# Variants of an antibody Fv against a cupin barrel protein

The target was a Cupin 2 conserved barrel domain protein from Chloroflexota: MTEPQQERWFEVAPGIRRRTIAVTGRMQQILVELDQGARLPEHRHPHEQITHLISGRLRFFIEGKVREVKPGDTVALPGNMPHGVEALEASLAIDTFSPPREDMLAQDAAP

The starting binder was an antibody Fv, with heavy and light variable domains: VH: QVQLQQWGAGLLKPSETLSLTCAVYGGSFIGFNWSWIRQPPGKGLEWIGEISDDKRTNYNPSLKSRVTMSVDTSKNQFSLKVSSVTAADTAVYFCARTDVDFGFAEVWGKGTTVTVSS VL: QSVLTQPPSASGTPGQRVSISCSGSSSNIGLQMVWWYQQLPGTAPKLLIFKDVKRPSGVPDRFSGSKSGTSASLAISGLRSEDEADYYCAAWDRSLDANVFGTGTKVTVL

Predicted complex (target, then binder):
Amino acid sequence: MTEPQQERWFEVAPGIRRRTIAVTGRMQQILVELDQGARLPEHRHPHEQITHLISGRLRFFIEGKVREVKPGDTVALPGNMPHGVEALEASLAIDTFSPPREDMLAQDAAP
Amino acid sequence: QVQLQQWGAGLLKPSETLSLTCAVYGGSFIGFNWSWIRQPPGKGLEWIGEISDDKRTNYNPSLKSRVTMSVDTSKNQFSLKVSSVTAADTAVYFCARTDVDFGFAEVWGKGTTVTVSS
Amino acid sequence: QSVLTQPPSASGTPGQRVSISCSGSSSNIGLQMVWWYQQLPGTAPKLLIFKDVKRPSGVPDRFSGSKSGTSASLAISGLRSEDEADYYCAAWDRSLDANVFGTGTKVTVL
Repeated sequence: MTEPQQERWFEVAPGIRRRTIAVTGRMQQILVELDQGARLPEHRHPHEQITHLISGRLRFFIEGKVREVKPGDTVALPGNMPHGVEALEASLAIDTFSPPREDMLAQDAAP
Repeated sequence: QVQLQQWGAGLLKPSETLSLTCAVYGGSFIGFNWSWIRQPPGKGLEWIGEISDDKRTNYNPSLKSRVTMSVDTSKNQFSLKVSSVTAADTAVYFCARTDVDFGFAEVWGKGTTVTVSS
Repeated sequence: QSVLTQPPSASGTPGQRVSISCSGSSSNIGLQMVWWYQQLPGTAPKLLIFKDVKRPSGVPDRFSGSKSGTSASLAISGLRSEDEADYYCAAWDRSLDANVFGTGTKVTVL
């Protein structure tokens, strides 16, 4: 079990920040906070991703299709699936990645 | 710290196939996308395409009929082939690790000059 | 035909502010984040600005990025002789399903 060294938030995009909360050999979980109206443009990555919305309301764009997400909902994204998100309200979500996001881990370890 | 080392034949005749390889050191190959970019002499940068570690490819539409990329995950290497070259393919070719989310080159190889004779 | 258009050149004297525009469309800059690269003569490009406005470690704060609508801008304040280089914007284009580079801007320090 890997304990977080420091509870640091990192900006992902304007109005969107994330913090690593757990890492194992094959998985990583992060918290994501999104301000109302914040937007992460369409992107893709090889990492599989599961997003669970804790609070707020999100609009996902998945392969060009819109899906609204309310607290308790889960979105599962295969590797390389194009997706983007807009926060309709201030929101808090958990993203789970497999494998771990090496870019985020390097950022977490930097002074 | 991720480092990229690239190699391949630098002098080609028209109609030959350009073949370049890039090896990845000091970081994970799995979980990233890998790209090739070229720059003709005195001109700007041109994106050729990218390949993921699971072999999914995306090529520049202007080149895709002649471009093939491959990965060898056991060696942490990825490769570029450009078929039927002409003088217009003369350029410096760069390999790169691309941003995980948006596909932009974050770490660049040093470049390989490829000249296609006339 | 270039998807992202930059002025071919820009110049200034030491200490001045130089701005470089990058004009795109709703299929790229309007939907996507913008990257900027610096390429010193004879070298590989180096990431200068990412995600519209952010600087990698080691890039001085006199370099700044901005974006409005379908256009982006790179500003260099406190211009120095070492800033003489080519500068490229870049973005992903949804219609082409491809990354595109701007036409490039040569910055000259007078």

Numbering runs sequentially along each chain rather than following an antibody scheme. Binder residues are marked heavy or light, and all others belong to the target.

## The site

The site consisted mostly of loops. At its centre, the stretch from Pro41 to His47 presented proline and histidine rings alongside the charged Glu42 and Arg44. A strand bearing Glu11, Val12 and Ala13, followed by Pro14, faced the light chain. The heavy chain faced Asn80, Arg101 and an acidic helical pair, Glu102 and Asp103.

Nothing was measured in a laboratory: every structure was computed, and every effect was judged from a prediction model's rating of the interface. Each step made one mutation in the incumbent, the best design up to that point, and was compared with it.

## Step 1: Threonine in place of heavy Ser28

With threonine in place of heavy Ser28, in CDR-H1, predicted binding was about the same, and the starting design remained the incumbent. Serine had rested against the target's Glu102, which threonine only grazed. Elsewhere, heavy Gly31 lost its backbone hydrogen bond to His47, while light Trp92 gained contact with Arg44. These small changes may have offset one another.

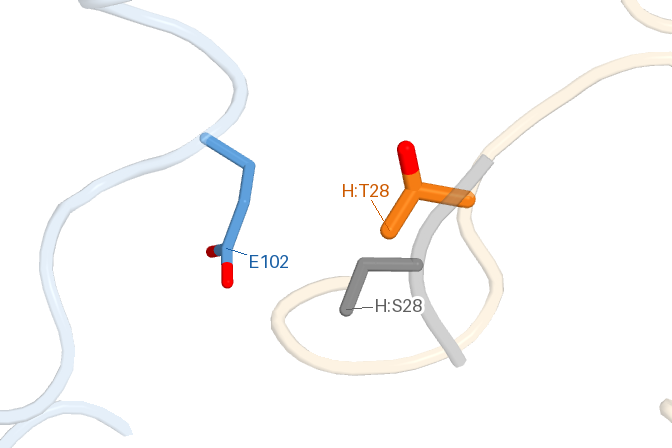
Threonine (orange) in place of heavy Ser28 (gray), with the target's Glu102 in blue. Each close-up shows one of several predicted models, with close polar atoms joined by dashes; only those that persist from model to model count as bonds in the text.

## Step 2: Serine in place of heavy Val100

Serine in place of heavy Val100, in CDR-H3, made predicted binding far weaker and was discarded. Valine had lain against His45, Arg101 and Asp103, whereas the mutant could not be placed reliably on the target. Serine is smaller and polar, and it probably lacked the hydrocarbon surface needed to cover the histidine ring and neighbouring side chains.

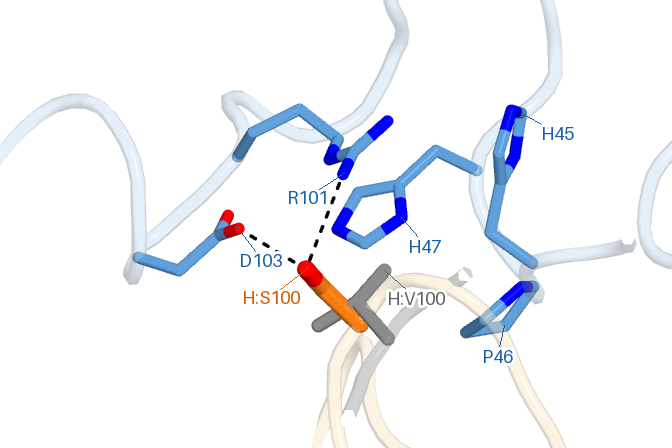
Serine in place of heavy Val100, with target residues including His45, Arg101 and Asp103.

## Step 3: Isoleucine in place of heavy Asp53

Isoleucine in place of heavy Asp53, in CDR-H2, gave stronger predicted binding, and this variant became the incumbent. Aspartate had scarcely reached Pro46, but isoleucine settled against it. A proline ring offers a carboxylate no hydrogen bond, so a nonpolar neighbour plausibly suited it better. Light Lys51 also gained contact with Val12. The improvement came despite the loss of backbone hydrogen bonds from heavy Gly31 to His47 and between heavy Asp101 and Arg44.

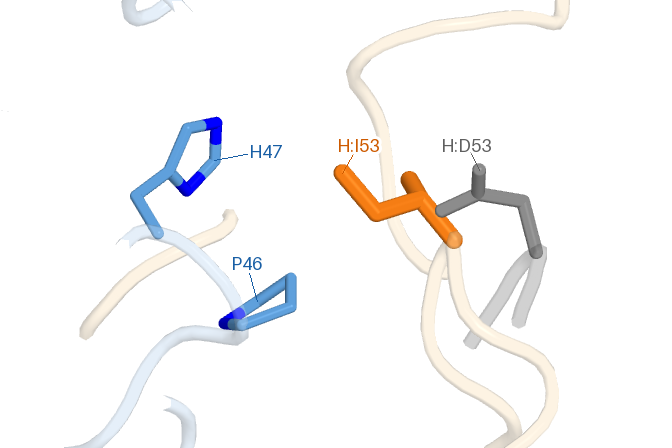
Isoleucine in place of heavy Asp53, with the target's Pro46 and His47 and the earlier binder superimposed on the new pose.

## Step 4: Tyrosine in place of heavy Asp54

With tyrosine in place of heavy Asp54, the next residue in CDR-H2, predicted binding was far weaker, and the incumbent stood. Aspartate had both touched Pro46 and hydrogen-bonded to Asn80. The tyrosine variant yielded no trustworthy complex. A long aromatic side chain may have broken the hydrogen bond while crowding a space that fitted a short polar one.

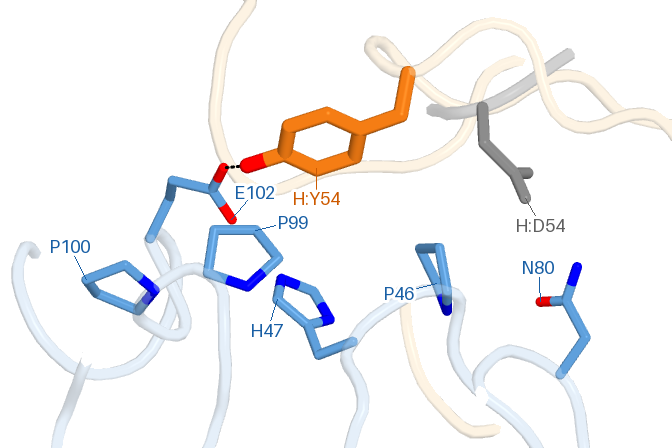
Tyrosine in place of heavy Asp54, with target residues including Pro46, His47 and Asn80.

## Step 5: Serine in place of heavy Gly31

Serine in place of heavy Gly31, in CDR-H1, weakened predicted binding greatly and was not kept. Glycine had only skimmed Glu102 and Asp103, while serine pressed against Glu102. Heavy Ser52 gained a hydrogen bond to Asn80, and heavy Asp101 recovered its backbone bond with Arg44. However, heavy Ile53 came away from Pro46, and light Lys51 from Val12. Adding a side chain may have shifted the loops at the expense of more valuable packing.

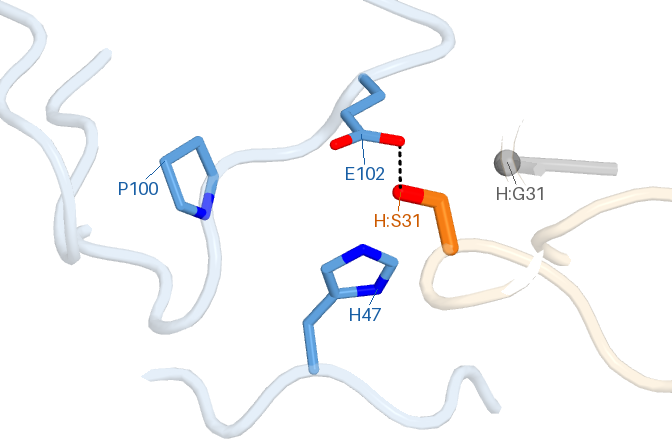
Serine in place of heavy Gly31, with the target's His47, Pro100 and Glu102.

## Step 6: Phenylalanine in place of light Met33

Phenylalanine in place of light Met33, in CDR-L1, made predicted binding far stronger and was carried forward alongside heavy Ile53. Methionine had touched Ala13 and Pro41. Phenylalanine kept those contacts and extended them to Pro14 and Leu40. Together these target residues formed a nonpolar patch, which a broad, rigid ring probably covered more fully than a narrow, flexible chain could.

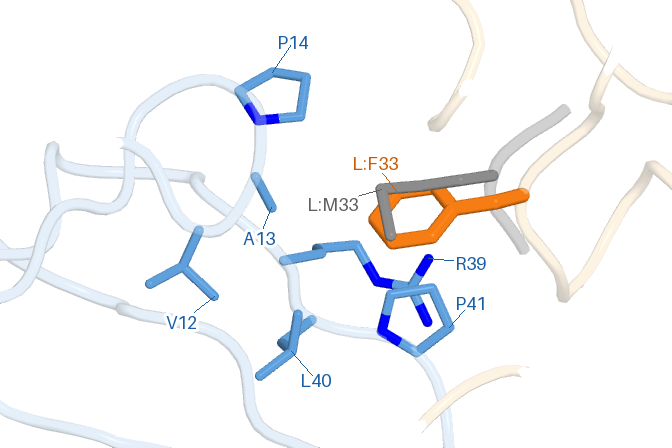
Phenylalanine in place of light Met33, with target residues including Ala13, Pro14, Leu40 and Pro41.

## Step 7: Aspartate in place of light Gln32

With aspartate in place of light Gln32, in CDR-L1, predicted binding was much weaker, so glutamine stayed. Both side chains merely brushed Pro41 and Glu42, but charges act at a distance, and aspartate may have been repelled by the glutamate. Heavy Asp99 also came near the like-charged Asp103, which lost its contact with heavy Val100. Light Arg94 gained packing against Glu42 and a hydrogen bond to its backbone, evidently without compensating.

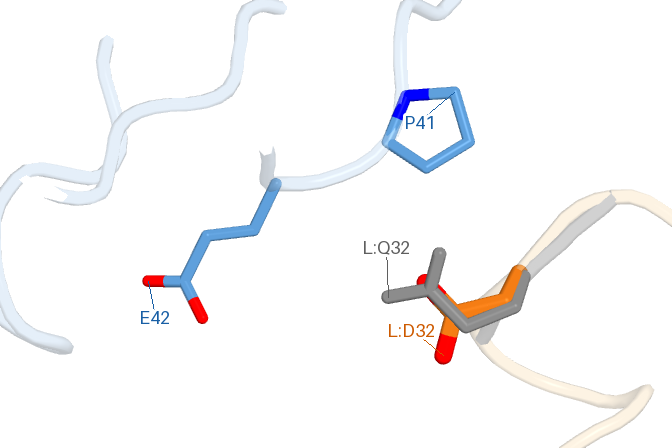
Aspartate in place of light Gln32, with the target's Pro41 and Glu42.

## Step 8: Tyrosine in place of light Phe33

Tyrosine in place of light Phe33 gave weaker predicted binding, and the incumbent was retained. The ring still met Leu40 and Pro41 but no longer Ala13 or Pro14, and heavy Val100 parted from Asp103. Tyrosine differs only by a hydroxyl, which takes up room and is costly to bury without a partner. That group may have displaced the ring from part of the nonpolar patch.

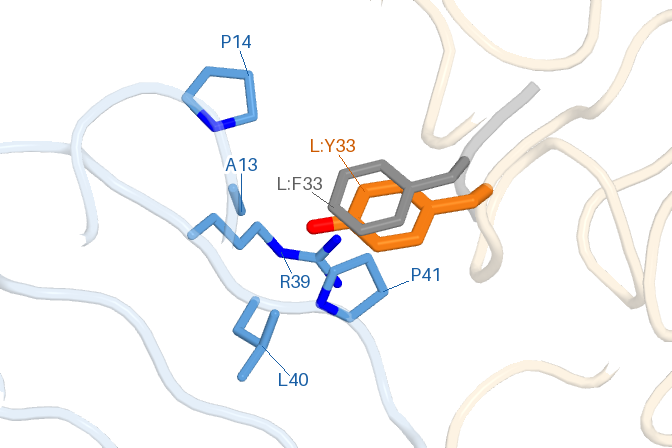
Tyrosine in place of light Phe33, with target residues including Ala13, Pro14, Leu40 and Pro41.

## Step 9: Leucine in place of heavy Ile30

Leucine in place of heavy Ile30, in CDR-H1, left predicted binding essentially unchanged and was not adopted. Leucine leaned on Glu102, which isoleucine had hardly touched. Closer contact between a hydrocarbon and this charged residue apparently added little.

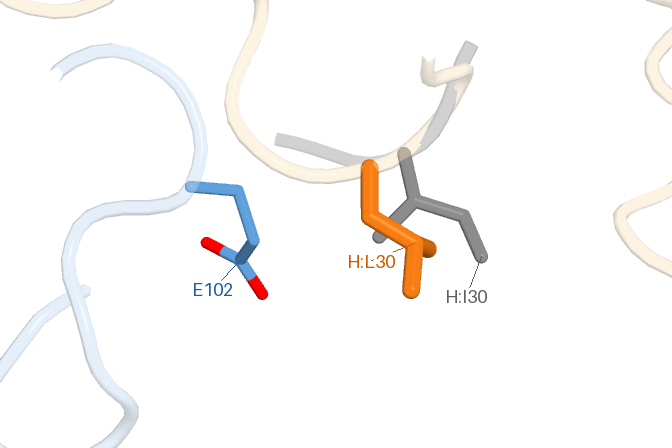
Leucine in place of heavy Ile30, with the target's Glu102.

## Step 10: Glycine in place of heavy Asp99

With glycine in place of heavy Asp99, in CDR-H3, predicted binding was weaker, and aspartate was kept. Neither residue made a persistent contact with the target, so the contacts did not explain the result. One possibility is that glycine loosened the loop that positioned heavy Val100, Asp101 and Phe102.

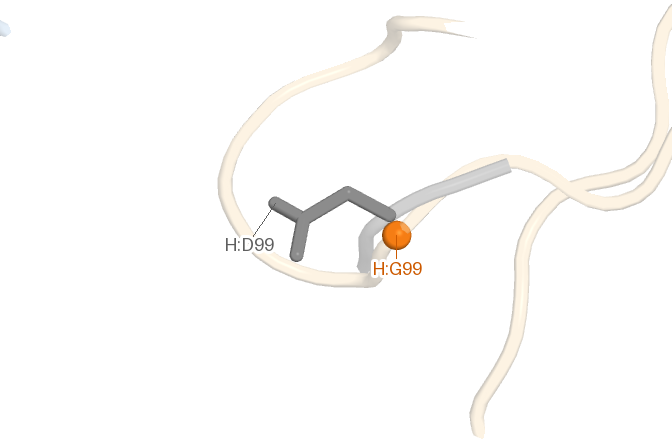
Glycine in place of heavy Asp99, with no target residue near enough to be drawn.

## Step 11: Phenylalanine in place of heavy Arg56

Phenylalanine in place of heavy Arg56, in CDR-H2, made no clear difference to predicted binding, and the incumbent stayed. Both residues lay against Arg44 and Asn80. The mutation removed a positive charge near Arg44, which formed a salt bridge with light Asp97, and heavy Ile30 gained contact with Glu102. In exchange, the arginine's hydrogen bond to Asn80 disappeared, heavy Phe32 and heavy Val100 left Asp103, and light Phe33 left Pro14. Gains and losses seemed to cancel.

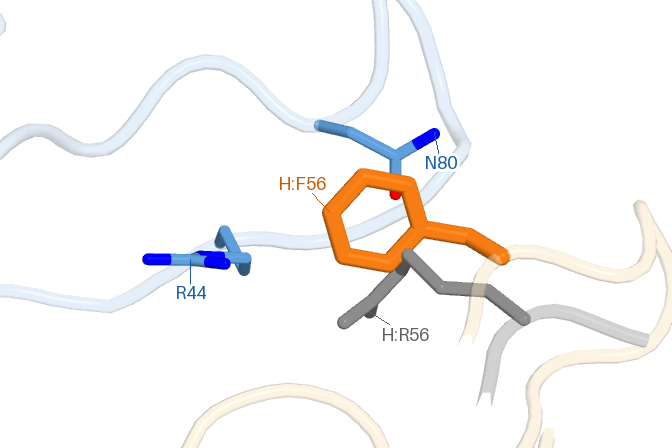
Phenylalanine in place of heavy Arg56, with the target's Arg44 and Asn80.

## Step 12: Proline in place of light Phe33

Proline in place of light Phe33 left predicted binding far weaker and was rejected. Phenylalanine had spanned Ala13, Pro14, Leu40 and Pro41, but no dependable arrangement emerged for the mutant. Although nonpolar, proline was probably too short to cover the patch, and its constrained backbone may also have distorted CDR-L1.

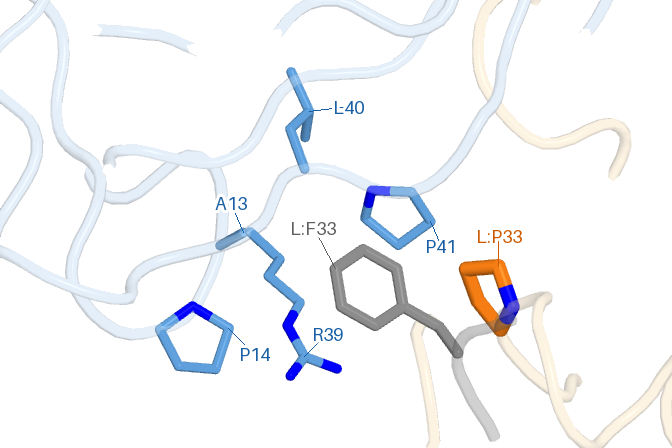
Proline in place of light Phe33, with target residues including Ala13, Pro14, Leu40 and Pro41.

## Step 13: Tryptophan in place of heavy Asp101

With tryptophan in place of heavy Asp101, in CDR-H3, predicted binding became far weaker, and the incumbent held. Aspartate had touched His43 and formed a salt bridge with the target's Arg101, despite lying close to Asp103. The mutant's position on the target was too uncertain to interpret. Tryptophan could not supply the charge pair and was probably too bulky for the space.

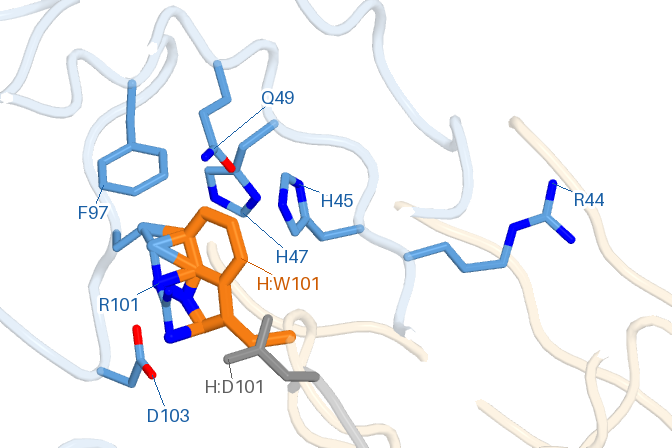
Tryptophan in place of heavy Asp101, with target residues including Arg44, His45, Arg101 and Asp103.

## Step 14: Threonine in place of heavy Phe102

Threonine in place of heavy Phe102, in CDR-H3, sharply weakened predicted binding and was set aside. The phenyl ring had covered Leu40, Pro41 and His43, adjoining the patch under light Phe33. With threonine, no convincing binding mode was found. The small polar residue presumably left much of that surface uncovered.

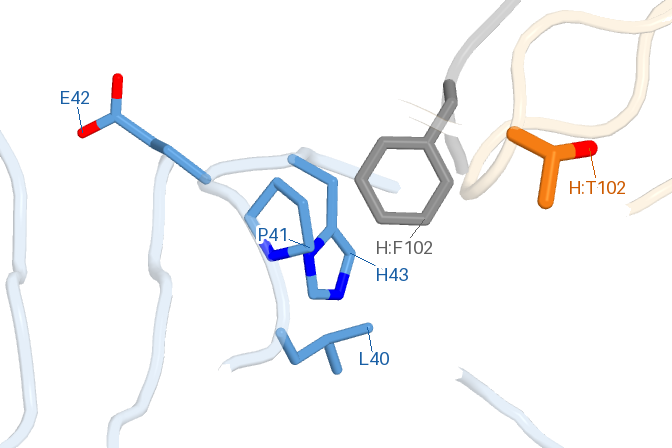
Threonine in place of heavy Phe102, with the target's Leu40, Pro41, Glu42 and His43.

## Step 15: Methionine in place of light Lys54

Methionine in place of light Lys54, in CDR-L2, strengthened predicted binding and passed into the incumbent. Lysine had lain along Glu11 and formed a salt bridge with it. Methionine gave up the bridge but kept the contact and also reached Ala13 and Pro14. In addition, light Lys51 met Ala13, light Val53 met Pro14, and heavy Ile30 met Glu102. Surface salt bridges often contribute little because water competes for both charges, so the wider packing may have been worth more.

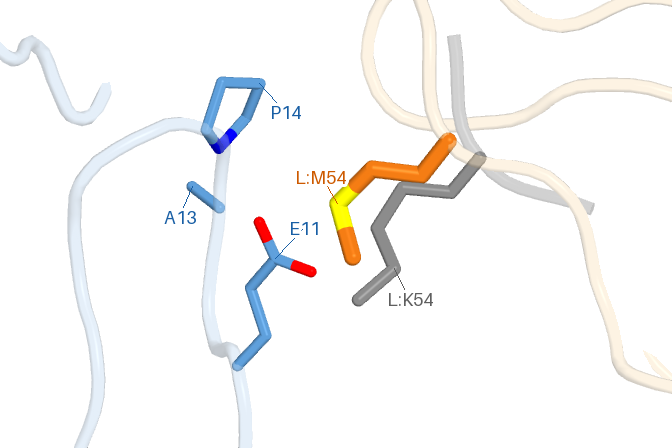
Methionine in place of light Lys54, with the target's Glu11, Ala13 and Pro14.

## Step 16: Threonine in place of heavy Asp101

With threonine in place of heavy Asp101, predicted binding was weaker, and the mutation was dropped. Threonine kept contact with His43, added His45 and carried no charge to repel Asp103, although heavy Asp99 now approached that residue. The salt bridge to the target's Arg101 was lost. Together with the larger setback from tryptophan, this suggested that both charge and compact size mattered here.

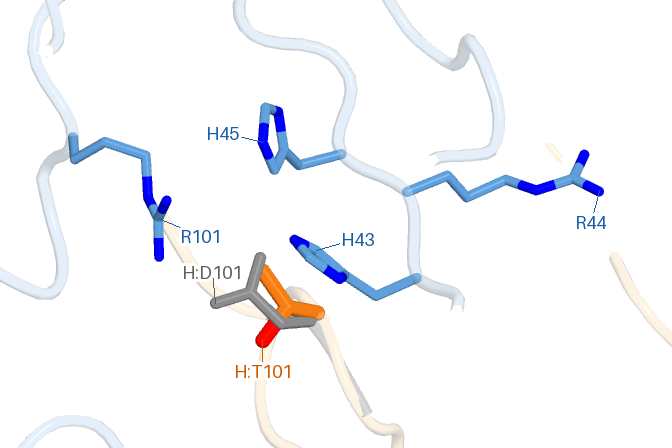
Threonine in place of heavy Asp101, with the target's His43, Arg44, His45 and Arg101.

## The design with heavy Ile53, light Phe33 and light Met54

The highest-ranked design carried isoleucine in place of heavy Asp53, phenylalanine in place of light Met33 and methionine in place of light Lys54. Its interface was modelled with confidence, and its predicted binding was far stronger than that of the starting binder.

Its sequence was: VH: QVQLQQWGAGLLKPSETLSLTCAVYGGSFIGFNWSWIRQPPGKGLEWIGEISIDKRTNYNPSLKSRVTMSVDTSKNQFSLKVSSVTAADTAVYFCARTDVDFGFAEVWGKGTTVTVSS VL: QSVLTQPPSASGTPGQRVSISCSGSSSNIGLQFVWWYQQLPGTAPKLLIFKDVMRPSGVPDRFSGSKSGTSASLAISGLRSEDEADYYCAAWDRSLDANVFGTGTKVTVL

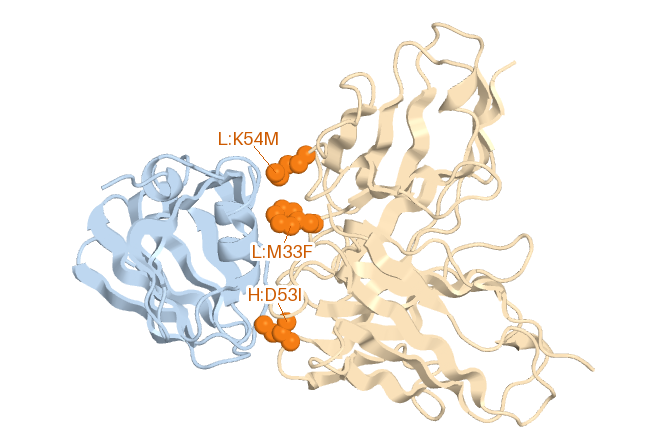
The whole final complex, with the target in pale blue, the binder in pale orange and the side chains that differ from the start as orange spheres.

## What this target wanted from a binder

The predictions favoured nonpolar cover for the target's Ala13, Pro14, Leu40 and Pro41. Light Phe33 spanned this patch, flanked by light Met54 and heavy Phe102. At light position 33, phenylalanine outranked methionine, tyrosine and proline, pointing to a broad ring without a polar tip. Heavy Ile53 supplied a separate nonpolar contact at Pro46.

Among polar contacts, the predictions favoured short acidic residues with specific partners: heavy Asp54 with Asn80, and heavy Asp101 with the target's Arg101. They also favoured keeping heavy Gly31, Asp99 and Val100, although none was among the final design's main contacts. The mutations tried at heavy positions 28, 30 and 56 made little difference.

The predictions argued against bulky aromatics at heavy positions 54 and 101, small polar residues at heavy positions 100 and 102, and a negative charge at light position 32, where glutamine ultimately hydrogen-bonded to the backbone of the target's Glu42.